The target is an ACB domain-containing protein from Bangiophyceae.

Target sequence: MSLEQTFNKAAEEVKKLSSASNEDKLELYGYFKQAKEGDCSTQKPGGLFNQKEKAKWNAWNSKKGTSKEDAQRKYIEKVDQLCGTQFLQNVS

Starting antibody Fv, numbered sequentially along each chain: VH: DVQLQESGPSLVKPSQTLSLTCSVTGDSVRDHFWSWIRKFPGNRLEYMGYVYSEGFTEYNPSLKSRISITRDTSKNQYYLDLNSVTTEDTATYYCANLKKSYWGQGTLVTVSA VL: DIVLTQSPATLSVTPGNSVSLSCRASQSVGNQLHWYQQKSHESPRLLIKYASTRHSGIPSRFRGRGRGTRFRLSINSVETEDFGMYFCQQIKKDPATFGGGTKLEIK

All structures and outcomes here are computed predictions, untested by experiment.

The first mutant combines heavy E54L and F56Y with light A96S. In CDR-H2, heavy E54 hydrogen-bonds to target N22 and touches E23 and L26, while heavy F56 lies against target K54, A55 and N58. Light A96, in CDR-L3, meets target L48. Under these mutations, the interface is predicted to become neither stronger nor weaker, so the starting design remains the reference. The leucine gives up the N22 bond and the tyrosine makes one to target K44, changes that may offset each other.

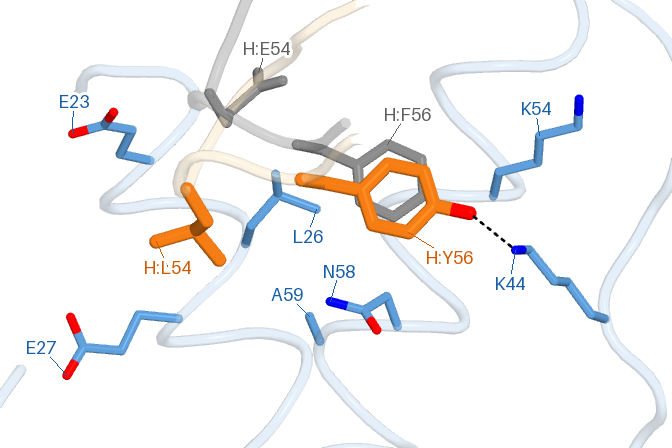
Heavy F56Y and E54L near target E23, L26, K44 and N58, with old side chains gray, new ones orange and the target blue. These views use one predicted model apiece and draw its polar contacts as dashes; a bond that most other predictions lack is treated as absent in the text.

Next come heavy F33Y and S53T with light A96P. Heavy F33, in CDR-H1, contacts target L48, F49 and Q51, heavy S53 grazes N22, and light A96 touches L48. The prediction: likely a poorer binder than the reference. Its placement is uncertain, so contacts cannot tell us why.

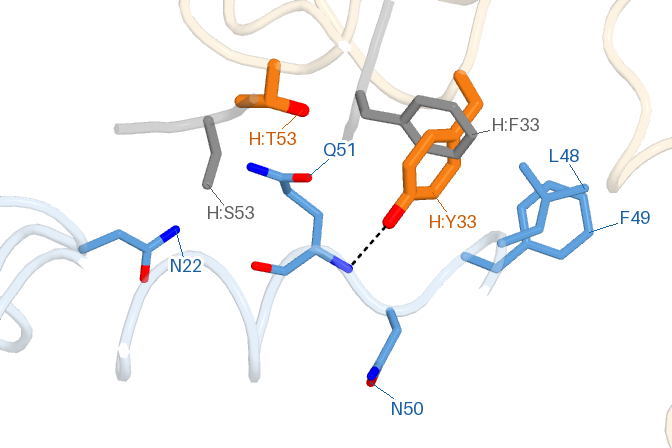
Heavy F33Y and S53T with target N22, L48, F49 and Q51.

Heavy F33T, light I91K and light A96T all alter residues touching target L48. Light I91 also contacts F49 and shares a backbone hydrogen bond with L48. In this model, the trio appears to leave the binder far worse at binding, with no reliable docking. A lysine beside this greasy target loop is one plausible cost.

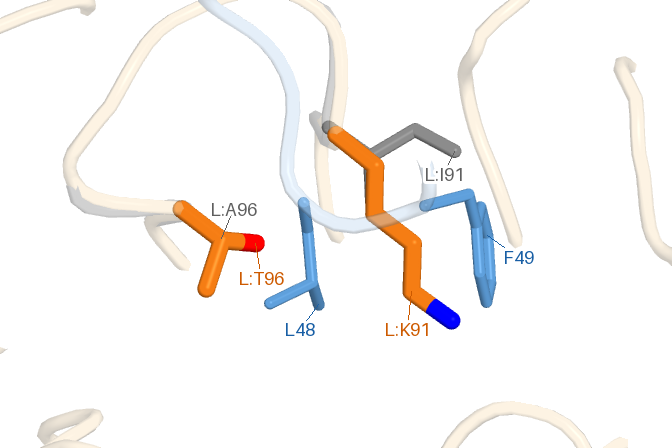
Light I91K and A96T beside target L48 and F49.

Heavy F33L shrinks the ring facing target L48 and F49, while heavy E58Q neutralizes a glutamate that salt-bridges to target K44 and K54. The pair is a predicted loss for binding. The leucine reaches only Q51, and the glutamine keeps just a hydrogen bond to K54. Either change could be responsible.

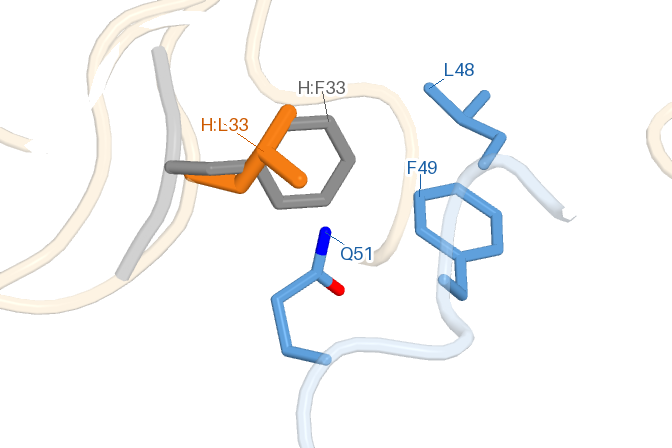
Heavy F33L near target L48, F49 and Q51, with the old binder laid onto the new pose.

Heavy F56I replaces the ring against target K54, A55 and N58. With it comes light D94T, removing an aspartate that bonds to the target's G47 backbone and salt-bridges to K54. Versus the reference, this mutant is expected to be much the weaker binder. The model cannot place it with confidence, though the missing charge is a reasonable suspect.

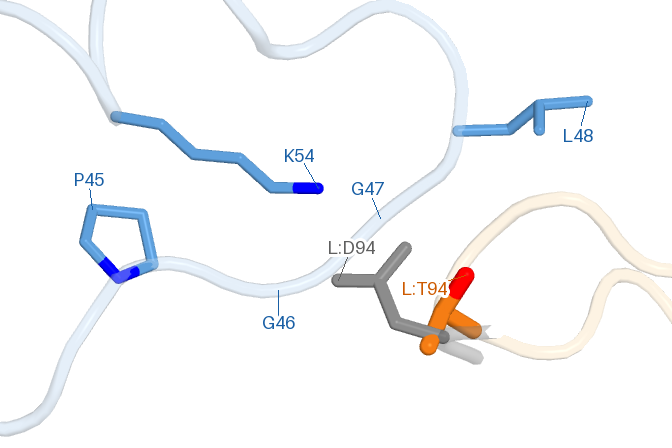
Light D94T by target G46, G47, L48 and K54.

Heavy E58A removes the partner of target K44 and K54, and light I91E puts an acid where isoleucine meets L48 and F49. The modelled mutant looks like a worse binder than the reference. Its position is unresolved, but it may suffer from having charge taken from beside lysines and added beside hydrophobic residues.

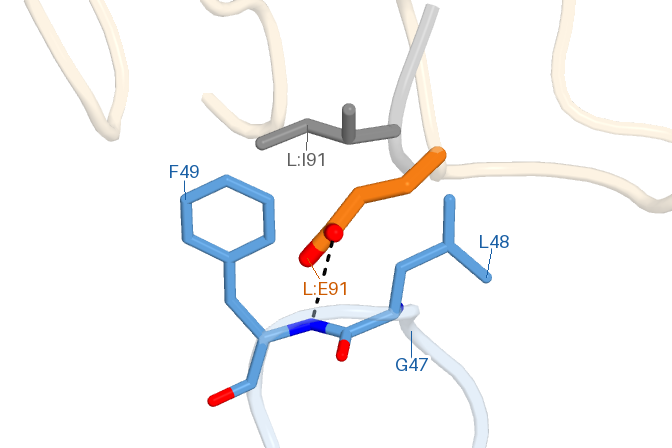
Light I91E with target G47, L48 and F49.

Heavy F33E, Y52T and E58I replace, respectively, the ring at target L48 and F49, a tyrosine along Q51, K52 and A55, and the acid between K44 and K54. Under these mutations, the predicted interface becomes far weaker. No dependable arrangement emerges, and the blame cannot be divided.

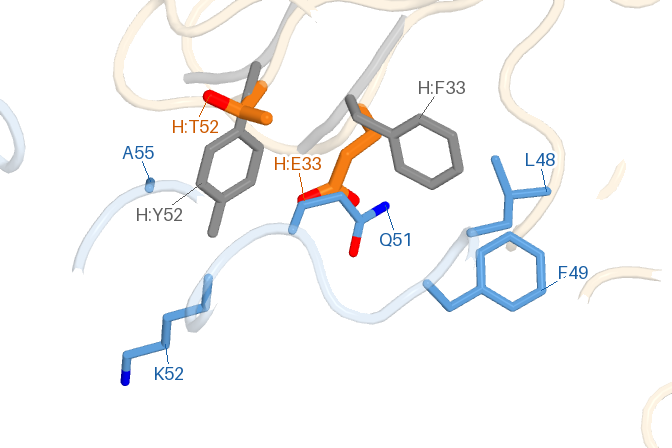
Heavy F33E and Y52T near target L48, F49, Q51 and A55, with the mutant laid onto the earlier design's pose.

Light I91K and D94G change the CDR-L3 residues that hold target L48 and F49 on one side and G47 and K54 on the other. The forecast: likely a much poorer binder than the reference. Docking is again uncertain, but the pair makes the loop more positive, which probably suits neither the greasy residues nor the lysine.

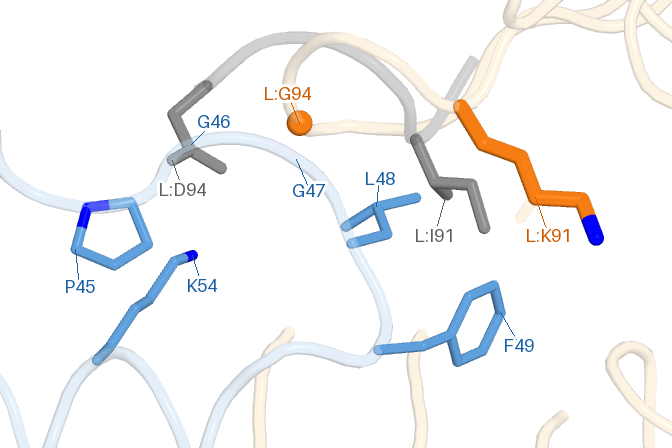
Light I91K and D94G facing target G47, L48, F49 and K54.

Heavy F33G and light I91S shrink two side chains that contact target L48 and F49, while heavy S53L enlarges one that only brushes N22. In this model, the combination appears to leave the binder better at binding, and it becomes the reference. Heavy L53 now rests against target N22 and L26. Light S91 keeps the backbone bond and both contacts, and light H34 gains a contact with F49. The smaller residues may let the target loop settle differently, though no mutation can be credited alone.

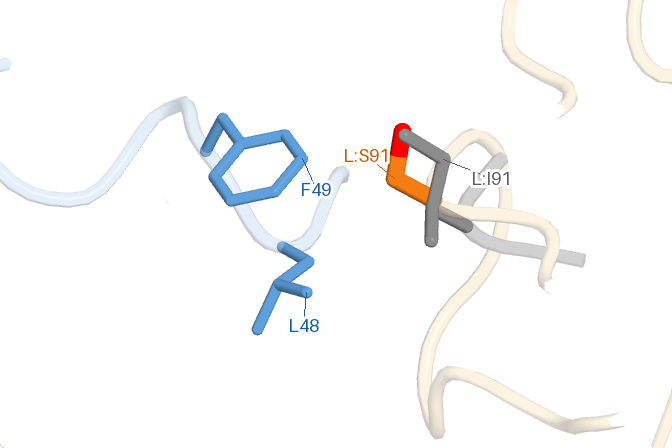
Light I91S against target L48 and F49.

Heavy E54L and light A96S return on this background. Heavy E54 now touches target E23 and L26 without bonding to N22, and light A96 still meets L48. The pair is a predicted gain for binding and is carried forward. Both new residues keep those neighbors, while heavy Y50 adds hydrogen bonds to target K54 and the L48 backbone. With no N22 bond left to lose, leucine may simply suit target L26 and the acidic E23 better than glutamate does.

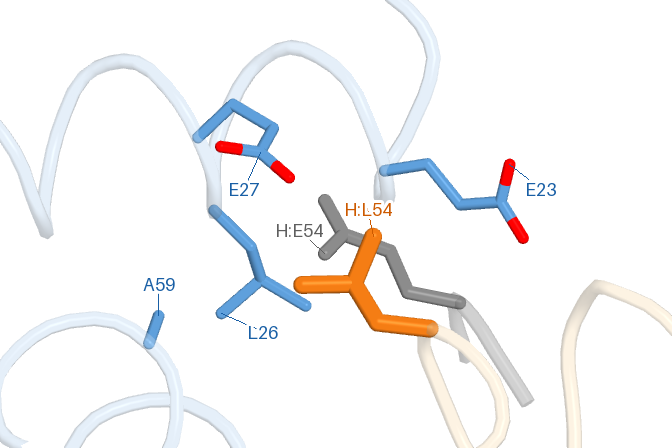
Heavy E54L near target E23, L26, E27 and A59.

Heavy F56L replaces a ring that now lies across target A55, N58 and A59. Versus the reference, the mutant is probably an equally good binder in the model, and it is not kept. Leucine loses A59 but holds the other two, suggesting that an aliphatic group can do much of the ring's job.

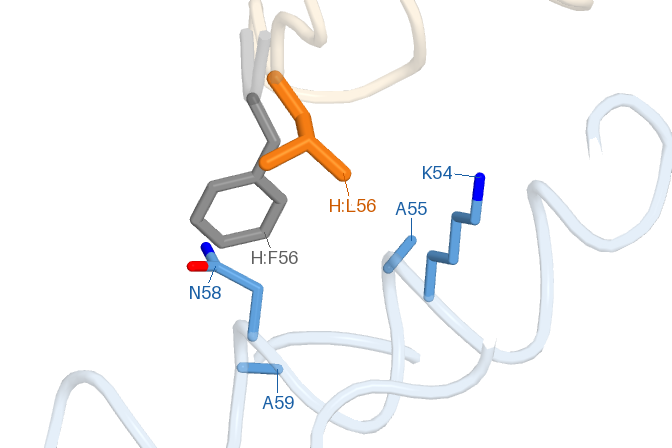
Heavy F56L with target A55, N58 and A59.

Heavy L53A trims a contact with target L26 and A55, and light D94L removes the acid bound to G47 and K54. The modelled mutant looks like a worse binder than the reference. The alanine only skims the target and the leucine finds no lasting partner, so both sites may contribute.

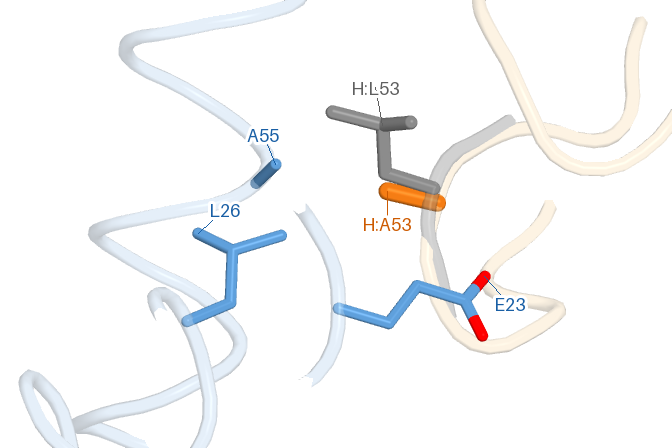
Heavy L53A near target E23, L26 and A55.

Light D94R, on its own, reverses the charge of the residue engaging target G47 and K54. Under this mutation, the interface is expected to become far weaker. Arginine makes no stable contact, and light S96 loses target L48. It probably repels K54 and cannot accept a backbone hydrogen bond as aspartate does. This fits the poor predictions for mutants carrying threonine, glycine or leucine here.

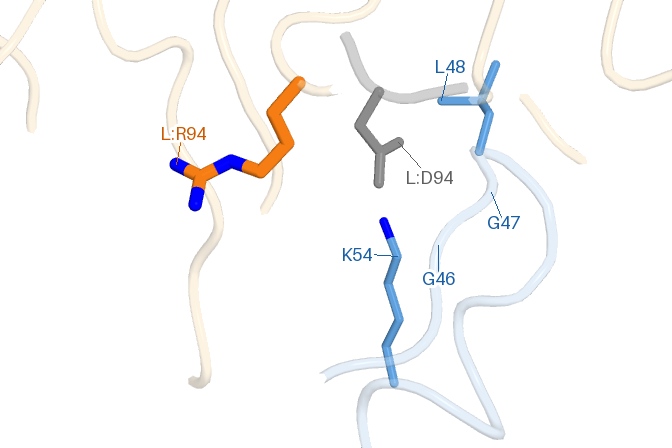
Light D94R beside target G47, L48 and K54.

Heavy F56I and E58L replace the ring over target A55, N58 and A59 and the acid paired with K44 and K54. The prediction: likely a poorer binder than the reference. Isoleucine keeps A55 and N58, much as leucine did at no apparent cost. That points toward heavy L58, which forfeits both salt bridges and hardly reaches K54.

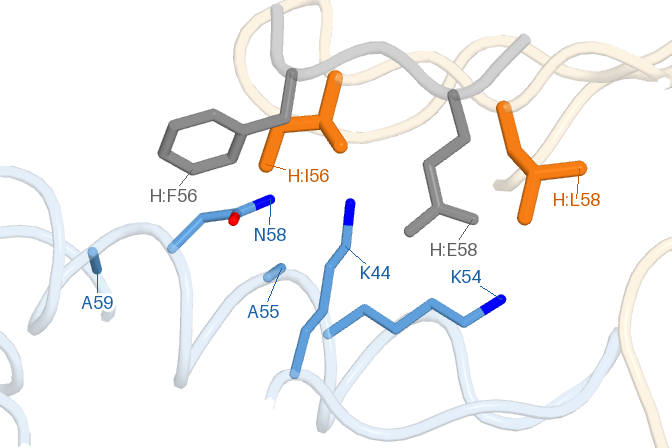
Heavy F56I and E58L with target K44, K54, A55 and N58.

Heavy F56Y, now alone, adds a hydroxyl to the ring against target A55, N58 and A59. In this model, it appears to leave the binder far better at binding, and it becomes the reference. Tyrosine keeps those contacts, adds L26 and hydrogen-bonds to the A59 backbone, which plausibly outweighs hydrogen bonds lost at heavy G33 and Y50. In the first mutant it bonded to K44 instead, so its value seems to depend on its surroundings.

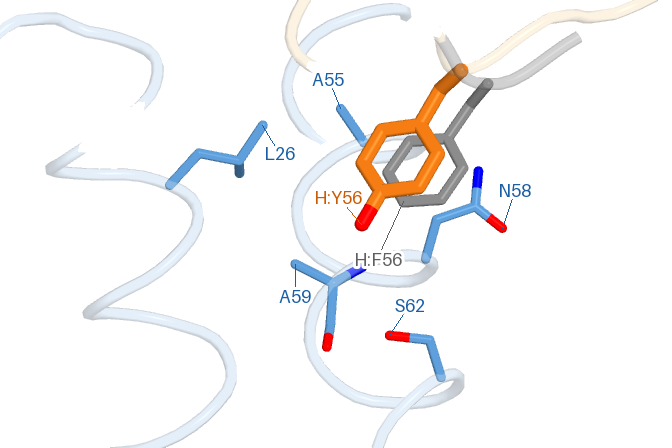
Heavy F56Y among target L26, A55, N58, A59 and S62.

The best design carries heavy F33G, S53L, E54L and F56Y with light I91S and A96S. It is predicted to bind far better than the start, with a confidently modelled interface.

Final sequence: VH: DVQLQESGPSLVKPSQTLSLTCSVTGDSVRDHGWSWIRKFPGNRLEYMGYVYLLGYTEYNPSLKSRISITRDTSKNQYYLDLNSVTTEDTATYYCANLKKSYWGQGTLVTVSA VL: DIVLTQSPATLSVTPGNSVSLSCRASQSVGNQLHWYQQKSHESPRLLIKYASTRHSGIPSRFRGRGRGTRFRLSINSVETEDFGMYFCQQSKKDPSTFGGGTKLEIK

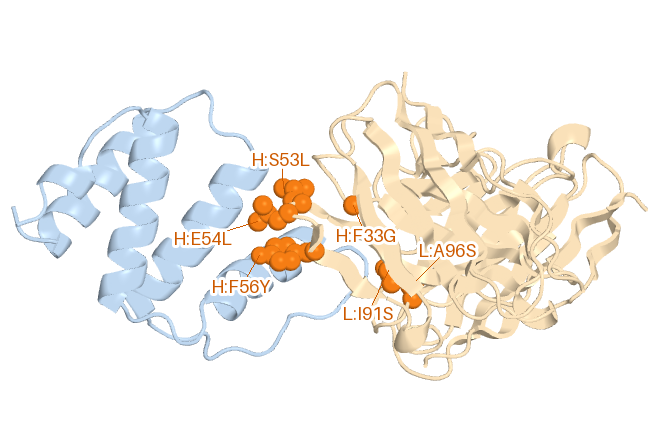
The final complex, with the target pale blue, the binder pale orange and side chains that differ from the start as orange spheres.

For this target, the predictions favor acids at light 94 and heavy 58, facing target K54 and, for the latter, K44. Against the target's helices they favor leucines at heavy 53 and 54, near E23, and a tyrosine at heavy 56 that covers L26, A55 and N58 while bonding to A59.

The target's L48 and F49 sit among heavy Y47, L98 and K99 and light H34, S91 and S96. Glycine at heavy 33 and serines at light 91 and 96 suit this region in the model, though they were only tested in combinations. The predictions argue against a charge at light 91, against neutralizing either acid and, most directly, against arginine at light 94.